# Reshaping a minibinder against a DUF2513 domain-containing protein

The target is a bacterial DUF2513 domain-containing protein: MKLNPDCIRDILITVESMEYNTAYTLTKLCTQLPSYSEEELNYHCLQLIDAGLLNAKAINVMGQISPQLWRIFDLTYPGHQFLADVRSDTTWNKTKKIAKNVGSESLHALKDIAVGVVTAAIQNQFGSH

The starting minibinder is: QEFEEEMAEAREIFEEAKELVEEALEEIDDDDEESRKKRAALEEAYTILRILEPLFLMEIRRKRNQ

Folding the sequences together gives this model.
Amino acid sequence: MKLNPDCIRDILITVESMEYNTAYTLTKLCTQLPSYSEEELNYHCLQLIDAGLLNAKAINVMGQISPQLWRIFDLTYPGHQFLADVRSDTTWNKTKKIAKNVGSESLHALKDIAVGVVTAAIQNQFGSH
Amino acid sequence: QEFEEEMAEAREIFEEAKELVEEALEEIDDDDEESRKKRAALEEAYTILRILEPLFLMEIRRKRNQ
């Protein structure tokens, strides 16, 4: 399944809003985010666990190739920092436009994208240096 | 092996890009309107790089699982 950045952001926002001393099941997460399928939410939670942004646990289930999210406990410290950065719609929309190119190619594409971000900030806004 | 090298190289690319932005920010000494606009653009670039890095690392990991 392809990564959906908006699904990632929406999961993190929802987890941040969890009441103290609670944990979400996959079913509860689906109730909070009804615009995404259970499969899409499960997939993106697994990616967020692997990225170290989500403090959650997945389990193996008989008859499934992929693990299933069991419980979400919290955001990690890096998860809170990432959410703070993506909270602004303006910055998020700019980033998504750039990220559309990231999913297509290897480290060559990444280099061009990263250099392009820096160059645009230095050159377009300042005219020199 | 190749996966770990790709992850490390990606992290290095983002670290180098962030360092360039930090260096550019340190060179801004003035507090006029043009300097404030330069600072804001560089700070936004830094934030964009911080968002892109985890997204790209997730994409590398996703492709490994295919």

Every structure and outcome here is computed rather than measured, with each effect judged by comparing predicted interfaces.

## Along the binder's second helix

Is combining p.Lys38Ile, p.Ala45His, p.Ile51Asn and p.Leu52Tyr likely to make the binder stickier? No, it is predicted to be far less sticky. Binder Ile51 originally nestles among target Phe82, Asp85, Val86, Trp92 and Thr95, while Leu52 meets target Thr95, Ile98 and Ala99. The variant cannot be placed reliably on the target. Polar asparagine and bulky tyrosine may fit this largely nonpolar surface poorly, and the starting sequence remains the working design.

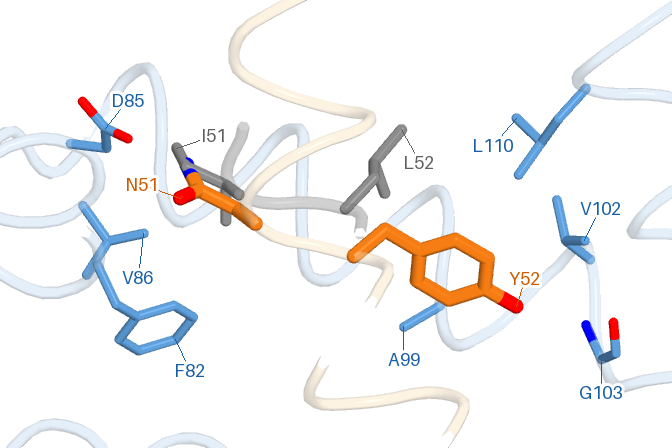
Binder p.Ile51Asn and p.Leu52Tyr near target Phe82, Val86 and Ala99, with old side chains gray, new ones orange and target residues blue. In every panel, a dashed line is a polar contact in that particular model; the text follows the consensus of the predictions, so the two can differ.

Would p.Phe14Ile, p.Leu49Ile, p.Phe56Tyr and p.Glu59Gln be a step backward? Yes, predicted binding worsens. Binder Phe14 rests on target Leu110, and Leu49 on target Ala114 and Val117, whereas both isoleucines only graze the surface. Tyr56 trades target Leu110 for Leu107, and Gln59 leaves target Gly103. Looser hydrophobic packing may outweigh the contacts gained elsewhere.

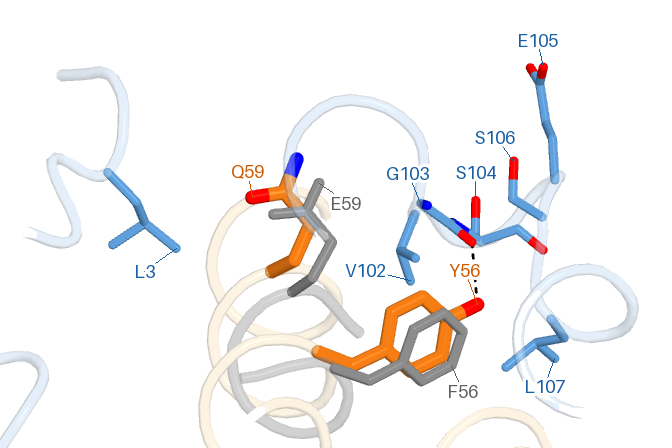
Binder p.Phe56Tyr and p.Glu59Gln near target Leu3, Val102, Gly103 and Leu107.

Would you expect p.Glu44Met, p.Ala45Leu, p.Leu52Glu and p.Glu59Trp to push affinity up or down? Far down, the prediction says, and no dependable bound arrangement emerges. Methionine cannot form the salt bridge that binder Glu44 makes with target Lys94. Glutamate at 52 would also bring charge against target Ile98 and Ala99, a plausible cost because burying a charge strips away its water.

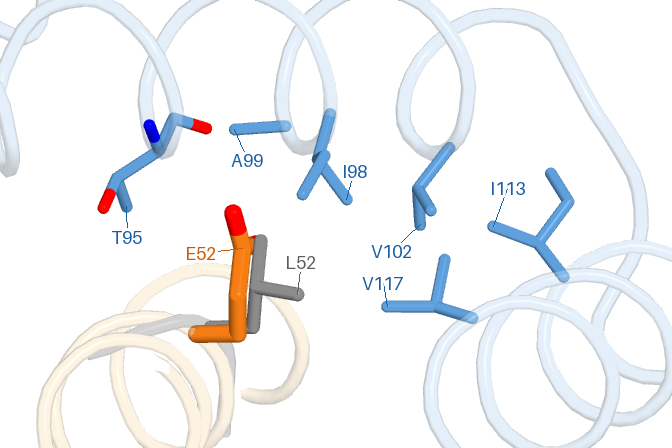
Binder p.Leu52Glu near target Thr95, Ile98 and Ala99.

In which direction does p.Arg64Ala push binding? Nowhere much; predicted binding stays put. Near the binder's C-terminus, neither arginine nor alanine at this position keeps a lasting contact with the target, so there is presumably little to lose. The working design keeps Arg64.

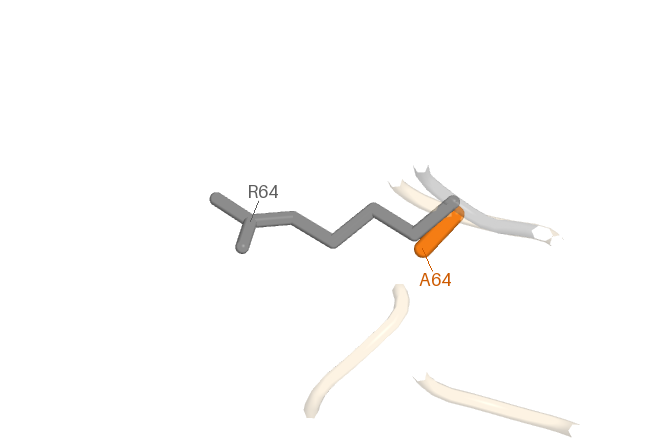
Binder p.Arg64Ala, with no target residue close enough to draw.

What do p.Ala41Ser, p.Arg50Lys, p.Pro54Thr and p.Phe56Ala do to binding? They strengthen it in the prediction, and this variant becomes the working design. Binder Lys50 preserves the salt bridge to target Asp85, and Thr54 still lies against target Phe82. Ala56 keeps target Leu110 but gives up Val102, while Ser41 leaves target Gln125 and skims Ala121. Elsewhere, binder Glu44 gains a hydrogen bond to target Thr91, and Leu20 reaches target Val118. Removing a mid-helix proline, which cannot donate a backbone hydrogen bond, may help, but its share cannot be separated from the others.

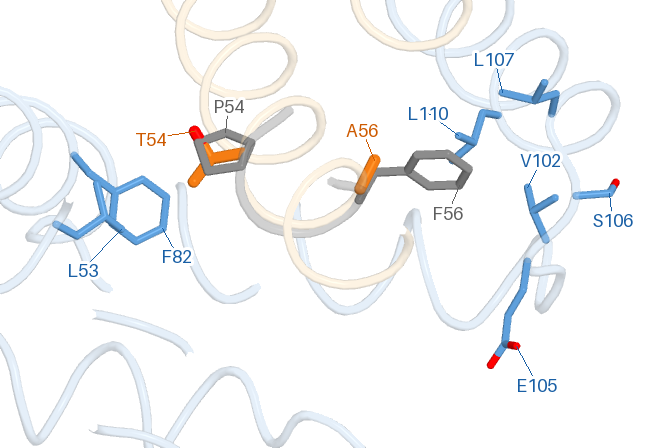
Binder p.Phe56Ala and p.Pro54Thr near target Phe82, Val102 and Leu110.

## Across both helices

Is p.Glu22Leu likely to make the binder stickier? No, predicted binding is about unchanged. This first-helix position has no consistent target partner as either glutamate or leucine. The added hydrophobic surface apparently finds nothing on the target to cover, and Glu22 stays.

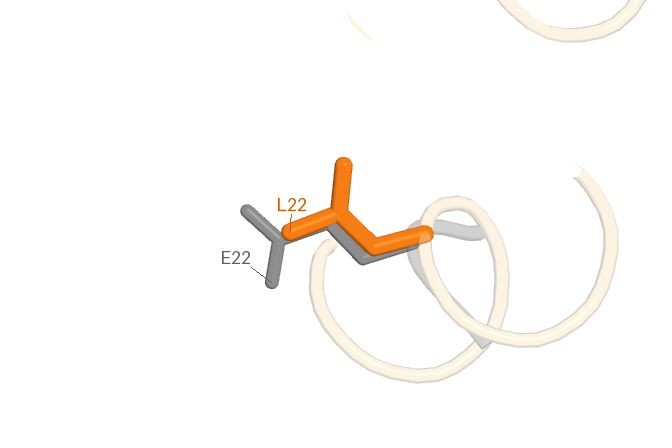
Binder p.Glu22Leu, with no target residue near enough to show.

Would p.Glu9Thr, p.Glu44Lys, p.Leu49Arg and p.Lys63Ala set this binder back? Yes, modelled binding worsens. Two salt bridges disappear, from binder Glu44 to target Lys94 and from binder Lys63 to target Glu105. Thr9 lets go of target Leu107, and Arg49 abandons target Ala114 and Val117, a nonpolar patch with little to offer a charge. Lost pairing and lost packing may both contribute.

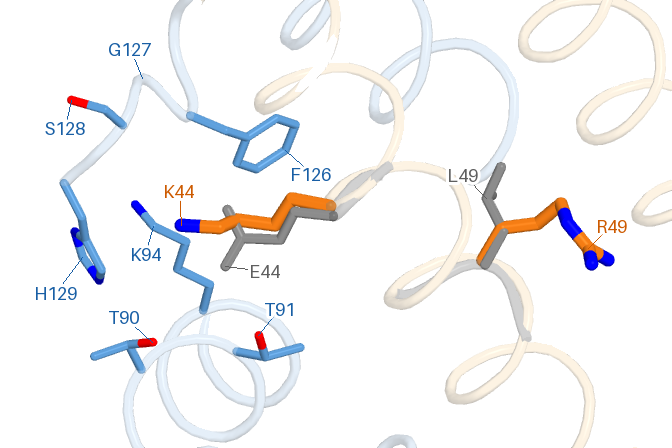
Binder p.Glu44Lys and p.Leu49Arg with target Thr91, Lys94 and Phe126.

In your view, do p.Val21Trp, p.Lys50Asn, p.Ile51Lys and p.Glu59Gln move affinity up or down? Predicted affinity goes sharply down. Binder Trp21 covers target Val118 better than valine does, and Gln59 settles against target Leu3 and Gly103. However, Asn50 forfeits the salt bridge to target Asp85, and Lys51 loses target Trp92 while carrying a charge up against Phe82 and Val86. Those costs plausibly overwhelm the gains.

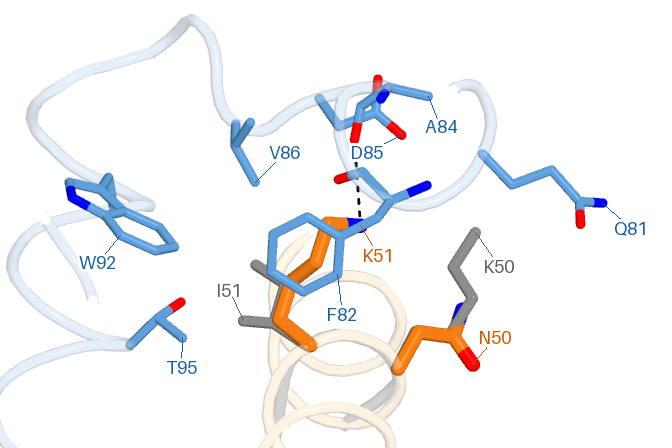
Binder p.Ile51Lys and p.Lys50Asn near target Phe82, Asp85, Val86 and Trp92.

## The second helix, end to end

Which way do p.Lys38Val, p.Leu49Ile, p.Met58Trp and p.Arg61Val push binding? Steeply downward, as computed. Binder Trp58 keeps methionine's target partners Ile8, Gln47 and Ala51 and adds Leu3, Leu48 and Leu53, while Val38 gains target Gln125 and Phe126. Val61 hardly reaches target Asp50. Meanwhile, Ile49 again loses target Val117, and binder Phe14, Leu42 and Ala56 all lose packing. The contacts do not readily explain so large a drop, though gains at the ends may come at the expense of the fit between them.

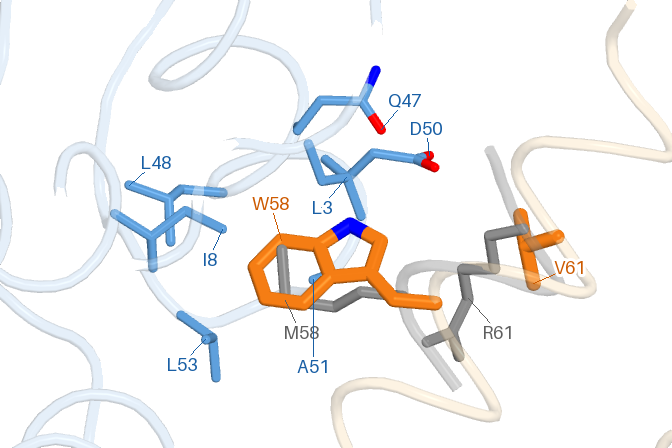
Binder p.Met58Trp and p.Arg61Val near target Leu3, Ile8, Asp50 and Ala51.

What does p.Leu42Ser do to binding? Nothing notable; predicted binding holds steady. Binder Leu42 leans on target Ala121, which the smaller, polar serine merely brushes. That contact therefore seems to contribute little, and the working design keeps its leucine.

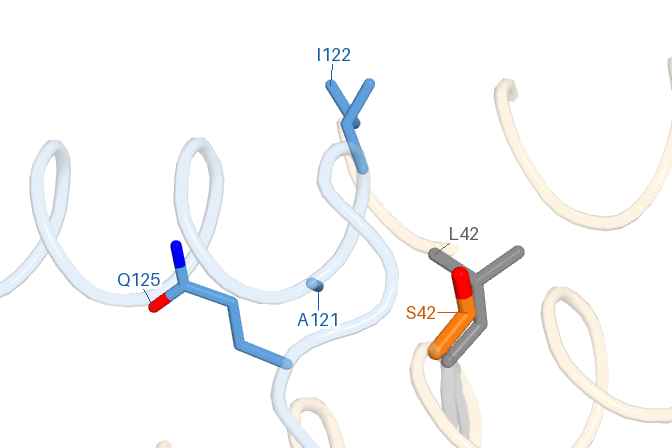
Binder p.Leu42Ser near target Ala121, Ile122 and Gln125.

Are p.Thr47His, p.Ile51Val, p.Leu55Val and p.Met58Val likely to give a stickier binder? No, a much less sticky one is predicted. Binder His47 gains a hydrogen bond to target Asp85, and Val55 finds target Ala99 and Val102. But Val51 falls short of target Asp85 and Trp92, and Val58 exchanges target Ile8, Gln47 and Ala51 for Leu3. Valine is short and a relatively poor helix former, so both reach and helix stability may suffer.

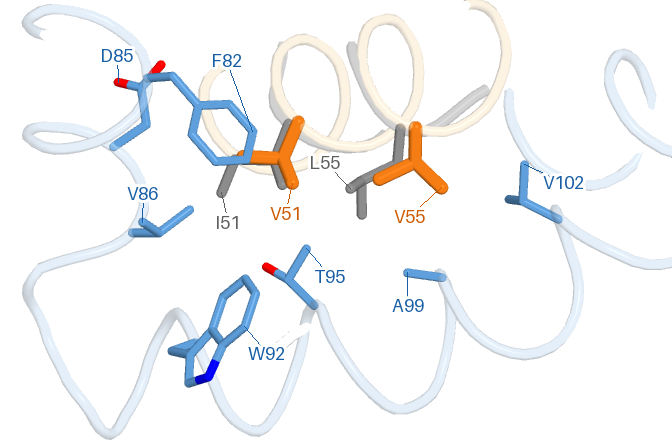
Binder p.Ile51Val and p.Leu55Val near target Phe82, Trp92, Ala99 and Val102.

## The first helix and its partner

Would p.Glu6Thr, p.Glu9Ala, p.Leu20Glu and p.Lys38Tyr be a step backward? No, they are a predicted step forward, and all four enter the working design. Binder Lys38 only skims target Asn124, whereas tyrosine lies against target Ile122. Ala9 and Glu20 retain target Leu107 and Val118 respectively, Thr6 eases off target Leu107, and binder Glu16 gains a salt bridge to target Lys111. An aromatic ring suits a nonpolar isoleucine, but the benefit can be assigned only to the group.

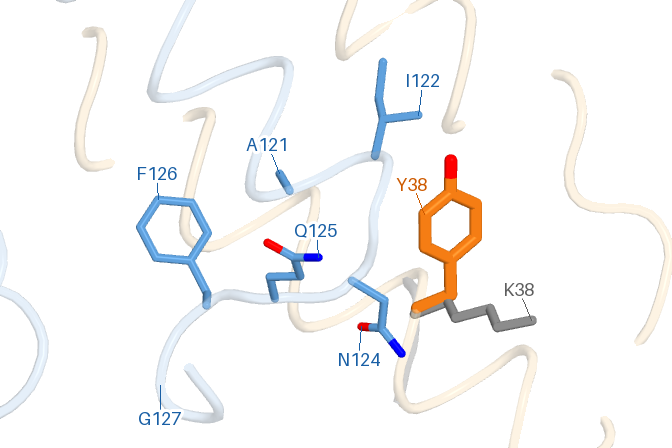
Binder p.Lys38Tyr near target Ile122, Asn124 and Phe126.

What is your guess for p.Leu42Val, p.Arg62Glu, p.Lys63Glu and p.Asn65His: affinity up or down? Down, by prediction. Binder Arg62 and Lys63 donate hydrogen bonds to the target backbone at Met1 and Gly103, and the glutamates lose both. Glu62 does bond to target Tyr43, but Glu63 sits beside the like charge of target Glu105. Positions 42 and 65 also loosen their hold on target Ala121 and Asp50. Since serine is tolerated at 42, the charge reversals look the likelier cause.

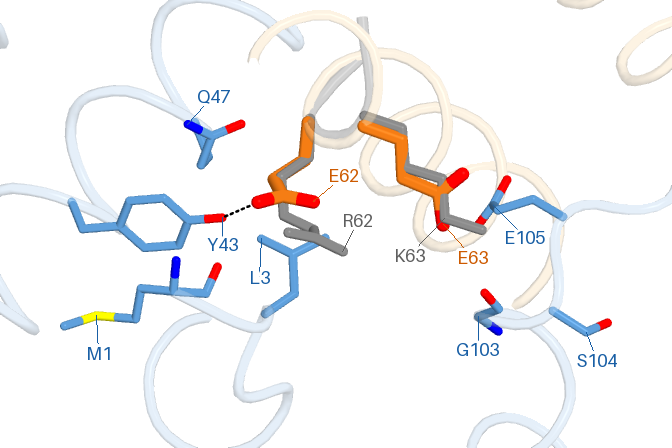
Binder p.Arg62Glu and p.Lys63Glu near target Met1, Tyr43, Gly103 and Glu105.

In which direction do p.Glu44Leu, p.Ile51Val, p.Leu52Glu and p.Ala56Arg push binding? Downward, as modelled. Binder Leu44 still touches target Lys94 but cannot form the salt bridge, and Glu52 loses target Ile98 and Ala99 while picking up Ile113. Val51 keeps isoleucine's partners this time. Arg56 adds a salt bridge to target Glu105 and a hydrogen bond to the backbone of target Ala99, apparently too little to offset a broken ion pair and a charge on nonpolar ground.

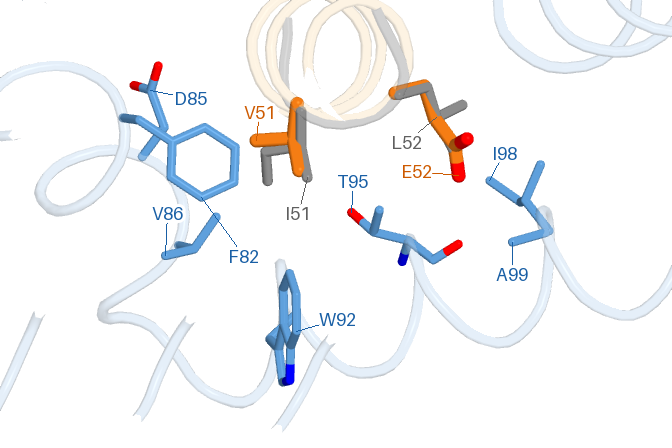
Binder p.Ile51Val and p.Leu52Glu near target Phe82, Thr95, Ile98 and Ala99.

What do p.Ala10Ile, p.Ile13Met, p.Glu16Ile and p.Arg61Tyr do to binding? They weaken predicted binding. Binder Ile10 sits more fully on target Leu107 and Leu110, Met13 retains its predecessor's partners, and Tyr61 adds target Ala51. Yet Ile16 gives up the salt bridge to target Lys111, and binder Ala17 and Glu20 come away from target Ala114 and Val118. Extra bulk early in the first helix may disturb its fit farther along.

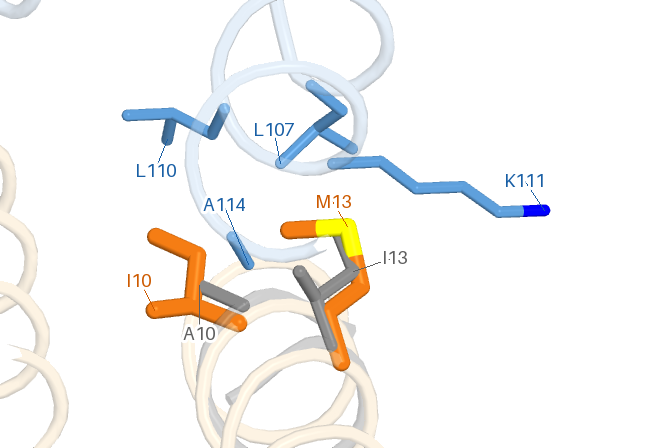
Binder p.Ile13Met and p.Ala10Ile near target Leu107, Leu110 and Lys111.

Is p.Ala24Leu likely to make the binder stickier? Yes, it is predicted to be stickier, and the working design adopts it. Binder Ala24, on the first helix, has no lasting target contact, while the longer leucine reaches target Ile122, which binder Tyr38 also covers. Binder Ser41 gains hydrogen bonds to the target backbone at Ala121 and Phe126. This lone replacement earns the credit, plausibly by completing a small hydrophobic cluster.

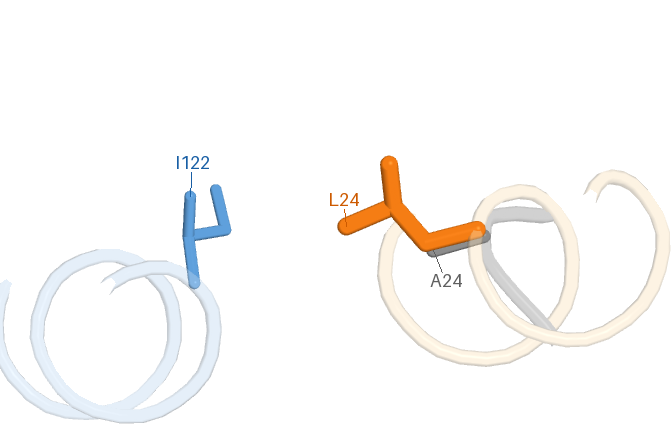
Binder p.Ala24Leu beside target Ile122.

## The interface as a whole

The p.Ala24Leu variant is the best overall, with a confidently modelled interface and far better predicted binding than the start. It also carries p.Glu6Thr, p.Glu9Ala, p.Leu20Glu, p.Lys38Tyr, p.Ala41Ser, p.Arg50Lys, p.Pro54Thr and p.Phe56Ala.

Its sequence is: QEFEETMAAAREIFEEAKEEVEELLEEIDDDDEESRKYRASLEEAYTILKILETLALMEIRRKRNQ

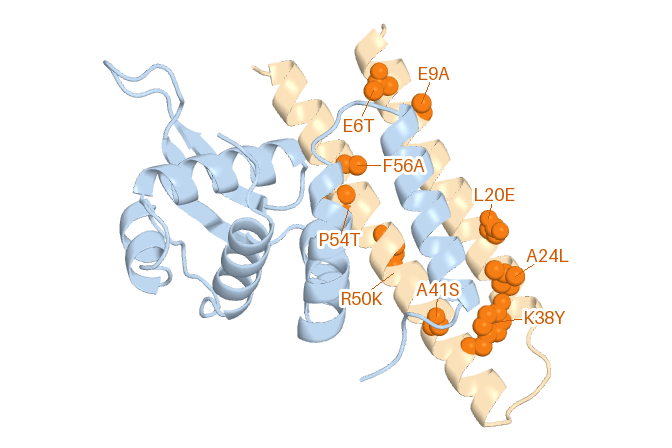
The whole final complex, with the target pale blue, the binder pale orange and side chains that differ from the start as orange spheres.

What does this target want from a binder? The predictions favor an aliphatic center: binder Ile51 against target Phe82, Val86 and Trp92, Leu52 against target Ile98 and Ala99, and Leu49 against target Ala114 and Val117. Every variant altering these positions fares worse, although always with other replacements alongside. Binder Ile13 and Phe14 extend the packing over target Leu110, Met58 covers target Ile8 and Ala51, and Leu24 and Tyr38 supply nonpolar bulk at target Ile122.

Around that center, the predictions favor complementary charges, with binder Glu16, Glu44 and Lys50 facing target Lys111, Lys94 and Asp85 respectively, and basic residues at binder 62 and 63 donating hydrogen bonds to the target backbone. They argue against putting charged, polar or differently shaped side chains in the center, trading salt bridges for hydrophobic bulk, and placing an acidic residue beside target Glu105.